The target is the type I restriction modification DNA specificity domain-containing protein from Bellilinea caldifistulae.

Target sequence: MQQDINRLMESALAEVFPSQEQPMPEGWQWKRLGDECKTTSGGTPRRSTSDYFGGSIPWVKSGELNDGIITSSEETITEQGLENSNAKIFPEGTLLMAMYGATVGKLGILGIKAATNQAICAIFTPEHILNKFLFWYLRFARNLIIVQSFGGAQPNISQVVIKNLFVPLPYLHDHDRSLAEQRRIVAYLESIQQEVQEAQKLIEADLHAIEQLEQSILAAAFRGEL

Starting binder: DDDDDDDDDLAVIRALAMLKQLLKDFLNDEDGDNPKNPPNTEEGIEDFVENFLEEMQSSGKLTDEQVARVLAAFASSYDPDFYKFFKDLFEER

All structures and binding outcomes here are computed predictions, not measurements.

Trial 1 makes the replacements R14L and D25L in the binder's first helix, where R14 rests on target P155 and D25 grazes target S158, Q159 and V160. The variant scores below the starting design and is dropped. It cannot be placed reliably on the target, so no contacts explain the loss.

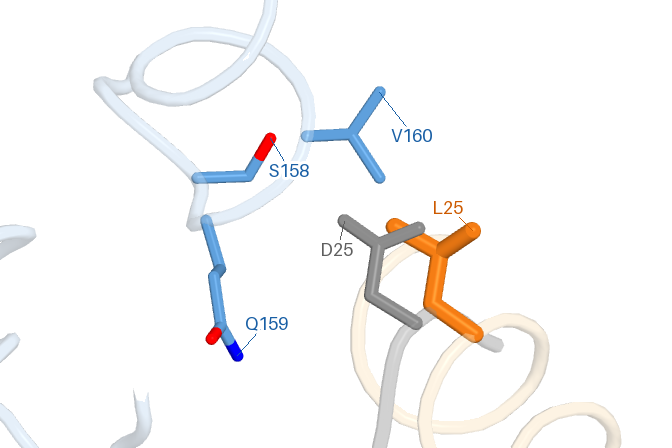
D25L overlaid on the earlier pose near target S158, Q159 and V160, with the old side chain gray, the new one orange and target residues blue. Here and below, any dashes link polar atoms that lie close in one sampled model; a bond that most other predictions lack is treated as absent in the text.

Trial 2 tries E43V and D47G in the second helix, where both acids form salt bridges with target R46. The modelled interface deteriorates, and the starting design stays. No clear pose emerges, plausibly because the arginine loses acidic partners and glycine loosens the helix.

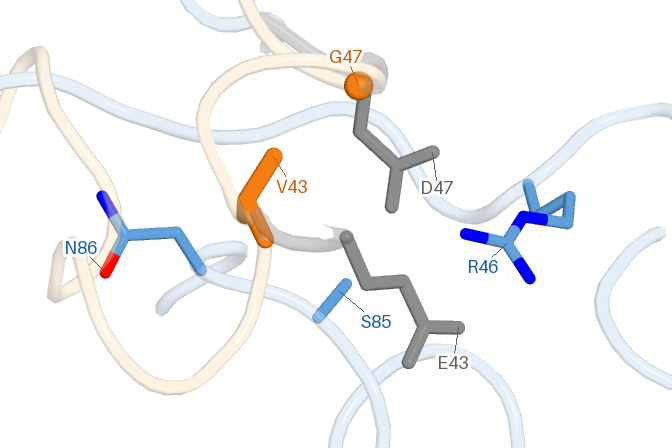
E43V and D47G on the earlier pose, beside target R46, S85 and N86.

Trial 3 uses R14E to reverse the charge of the residue touching target P155. The modelled interface improves, making this the best design so far. E14 lies against target Q154, which binder M18 now also reaches, and binder N51 gains a hydrogen bond to target Q118. Removing the long arginine may let the helix settle against this loop.

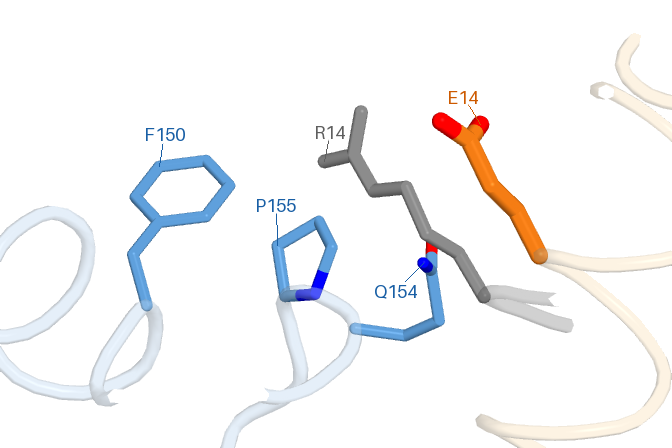
R14E with target F150, Q154 and P155.

Trial 4 combines K36E and E55I. The binder's loop residue K36 hydrogen-bonds to the backbone of target L82 and touches E83 and S85, while its second-helix E55 bonds to target S62 and leans on Y100. The result is far inferior by the score and is discarded. Its placement is uncertain; isoleucine's inability to bond to S62 could matter, as could putting an acid near target E83.

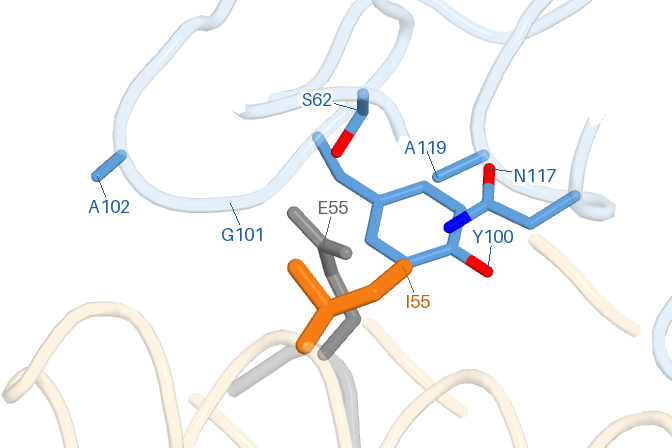
E55I on the earlier pose, near target S62, Y100 and N117.

Trial 5 makes E46L and F52I in the second helix. E46 pairs with target R46, and F52 sits against target Y100. The variant scores below the best design so far and is set aside. With no dependable pose, a lost salt bridge and lost aromatic packing are both possible causes.

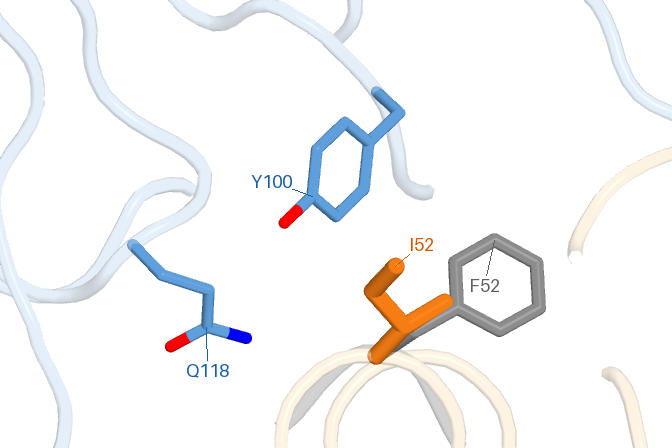
F52I beside target Y100 and Q118.

Trial 6 introduces D29Y at a loop residue that forms a salt bridge with target K163. The modelled interface deteriorates sharply, so D29 stays. The binder finds no convincing position, suggesting that this spot favors a small acid over a bulky, neutral ring.

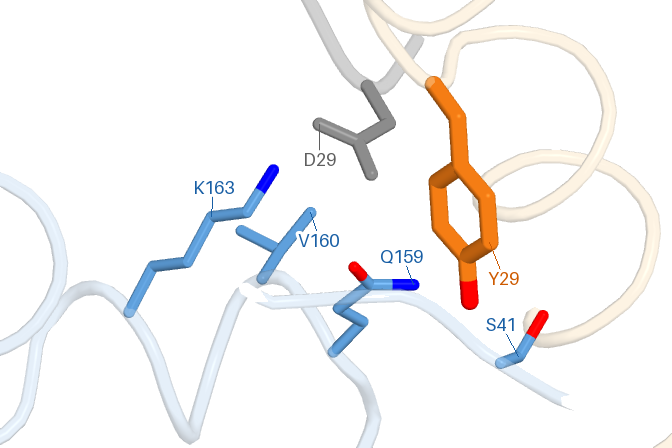
D29Y on the earlier pose, near target S41 and K163.

Trial 7 pairs M18L with D33N. First-helix M18 contacts target Q154 and N156, while loop residue D33 hydrogen-bonds to target T40 and S41. The pair scores far below the best design so far and is dropped. Both replacements look mild, and without a trustworthy pose the loss goes unexplained.

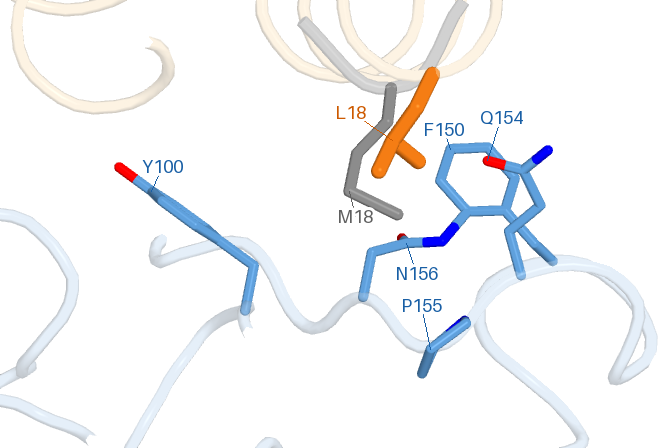
M18L among target F150, Q154 and N156.

Trial 8 tests L22P and F48Y. First-helix L22 nestles against target Y100, N156 and S158; second-helix F48 touches target Q118 and bonds to it through its own backbone. By the score, the variant is far inferior, and it is not kept. Its pose is unresolved. Proline probably disrupts the helix, though tyrosine's added hydroxyl may also interfere.

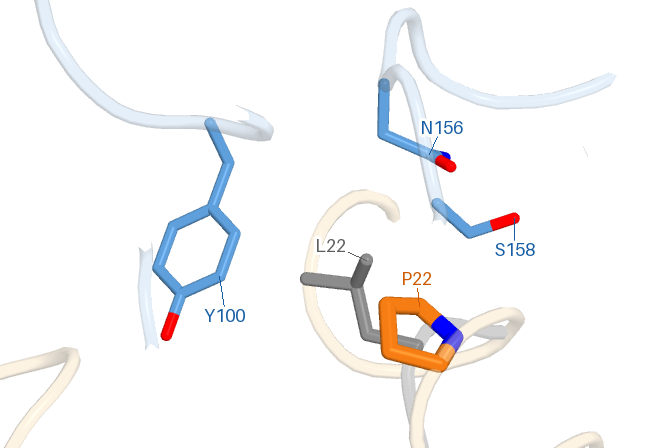
L22P on the earlier pose, facing target Y100, N156 and S158.

Trial 9 makes L22D and D29E, changing that same leucine and the acid paired with target K163. The modelled interface deteriorates greatly, and both are discarded. There is no reliable pose, but partly burying a charge at position 22 could be costly, and the longer acid at 29 might fit poorly.

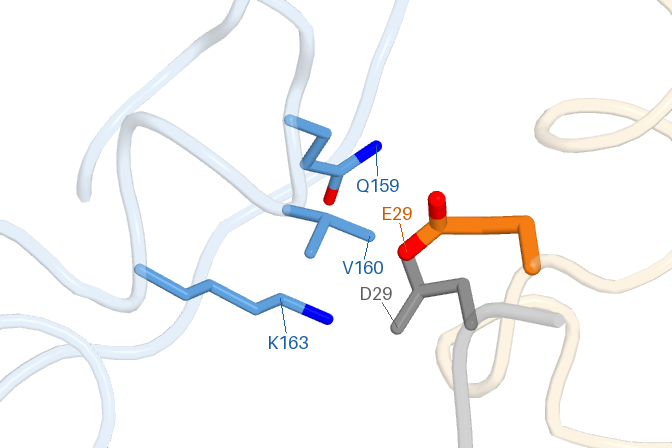
D29E on the earlier pose, beside target Q159, V160 and K163.

Trial 10 changes second-helix neighbors with E54Q and E55L. E54 forms a salt bridge with target R47, and E55 meets target S62 and Y100. The variant scores far below the best design so far and is dropped. It lacks a clear placement. Both hydrophobic replacements of E55 have fared badly, hinting that its hydrogen bond matters, though neither was tested alone.

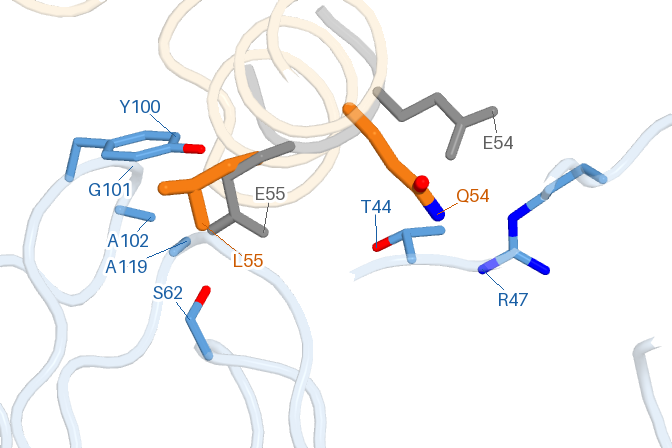
E54Q and E55L on the earlier pose, near target R47, S62 and Y100.

Trial 11 combines M18I and D47N. M18 lies against target Q154 and N156, and D47 forms a salt bridge with target R46. The modelled interface improves greatly, and both join R14E in the best design so far. I18 keeps those contacts and adds target F150, while N47 rests on R46 and hydrogen-bonds to the backbone of target T44. Elsewhere, binder L10 reaches target A153 and binder N51 lets go of target Q118. Extra hydrophobic packing and the new backbone bond may both help, but their effects cannot be separated.

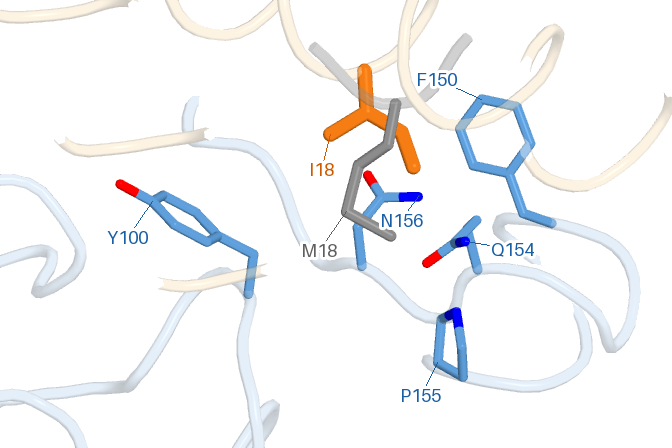
M18I among target F150, Q154 and N156.

Trial 12 makes K61F at a loop residue whose backbone hydrogen-bonds to target Q154. It scores below the best design so far, so K61 stays. The ring touches target G101 and Q154, but the binder shifts and its E14 and D25 lose bonds to the backbones of target Q154 and Q159. Accommodating the ring seems to cost more than it returns.

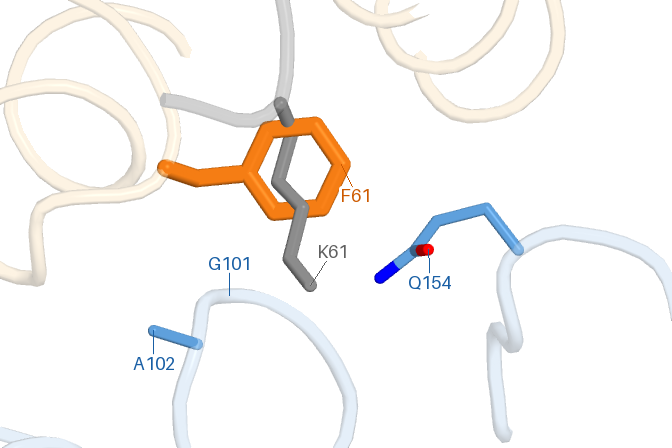
K61F beside target G101, A102 and Q154.

Trial 13 tries F26Y and D31W. First-helix F26 contacts target N86, while loop residue D31 touches target K38 and pairs with K163. The variant is inferior by the score and is set aside. Y26 hydrogen-bonds to N86, but W31 finds no lasting partner, so the lost salt bridge may outweigh the new bond.

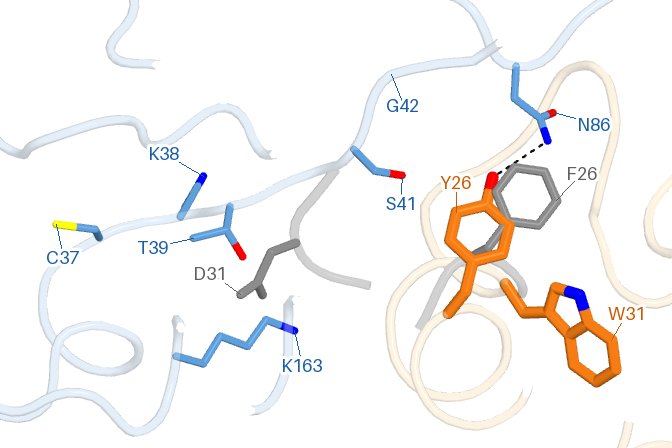
F26Y and D31W with target K38, N86 and K163.

Trial 14 introduces L22H and N34K. L22 sits against target Y100 and S158, and loop residue N34 just brushes target N86 and K88. The variant scores above the best design so far, and both replacements are kept. H22 retains the leucine's contacts, adds target M99 and hydrogen-bonds to N156, although binder E14 loses hold of target Q154. K34 makes no consistent contact, so histidine's mix of packing and polarity is the likelier cause, though it was not tested alone.

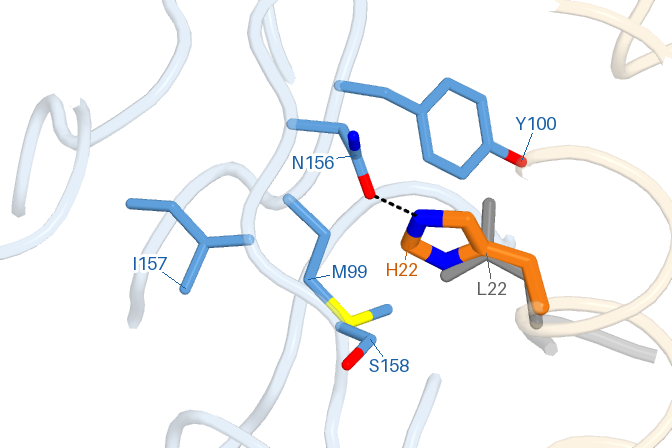
L22H among target M99, Y100, N156 and S158.

Trial 15 makes D6P and N51G. D6, early in the first helix, has no stable target contact, while second-helix N51 rests on target T44. The score is essentially unchanged, and neither is adopted. P6 also has no stable contact, and G51 only skims target T44 and Q118. Gains elsewhere, such as binder E54 touching target R47, may offset lost hydrogen bonds.

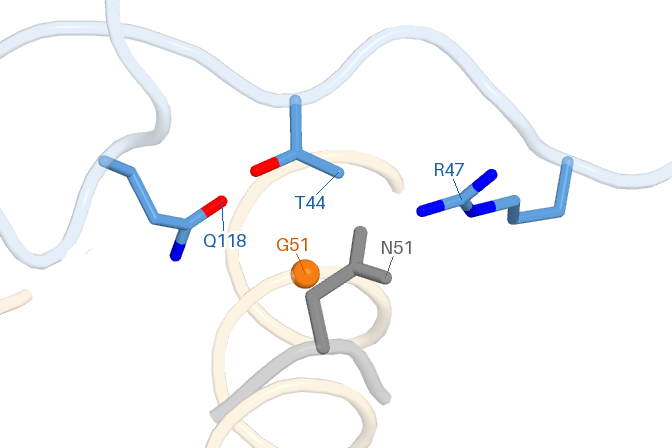
N51G near target T44, R47 and Q118.

Trial 16 pairs L10A with N37V. First-helix L10 no longer touches the target consistently, and loop residue N37 lies against target N84. The modelled interface deteriorates, and both are dropped. A10 finds no partner, V37 touches target N84 and S85, and target Q154 regains binder E14 while losing its bond to binder K61. These contacts do not clearly explain the decline.

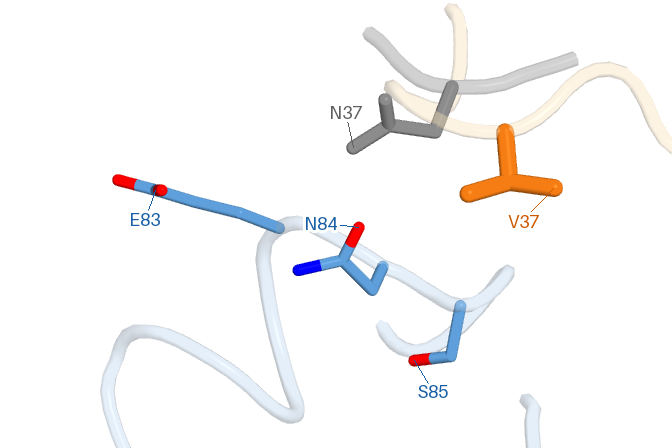
N37V beside target E83, N84 and S85.

The best design overall comes from trial 14 and carries R14E, M18I, L22H, N34K and D47N. It scores far above the start, and its interface is predicted with confidence.

Final binder: DDDDDDDDDLAVIEALAILKQHLKDFLNDEDGDKPKNPPNTEEGIENFVENFLEEMQSSGKLTDEQVARVLAAFASSYDPDFYKFFKDLFEER

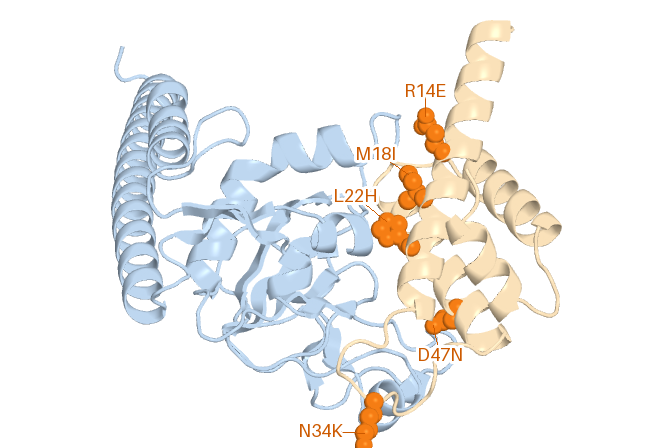
The final complex, with the target pale blue, the binder pale orange and side chains that differ from the start as orange spheres.

On the binder's first helix, the predictions favor glutamate at 14 beside target G152 and A153, isoleucine at 18 against target Q154 and N156, and histidine at 22, packing against target M99 and Y100 while bonding to N156. In the following loop they favor aspartates: D29 bonds to target T40 and S41, and D31 pairs with target K163.

On the second helix, they favor an acid at 43 for target R46 and a neutral amide at 47 for the backbone of target T44. Binder F52, E55 and M56 gather around target Y100, combining aromatic and hydrophobic packing with a hydrogen bond to target S62.

The predictions disfavor bulky rings at binder positions 29, 31 and 61, proline or aspartate at 22, and hydrophobic residues at 55. Only R14E, D29Y and K61F were tested alone, so the other preferences are more tentative.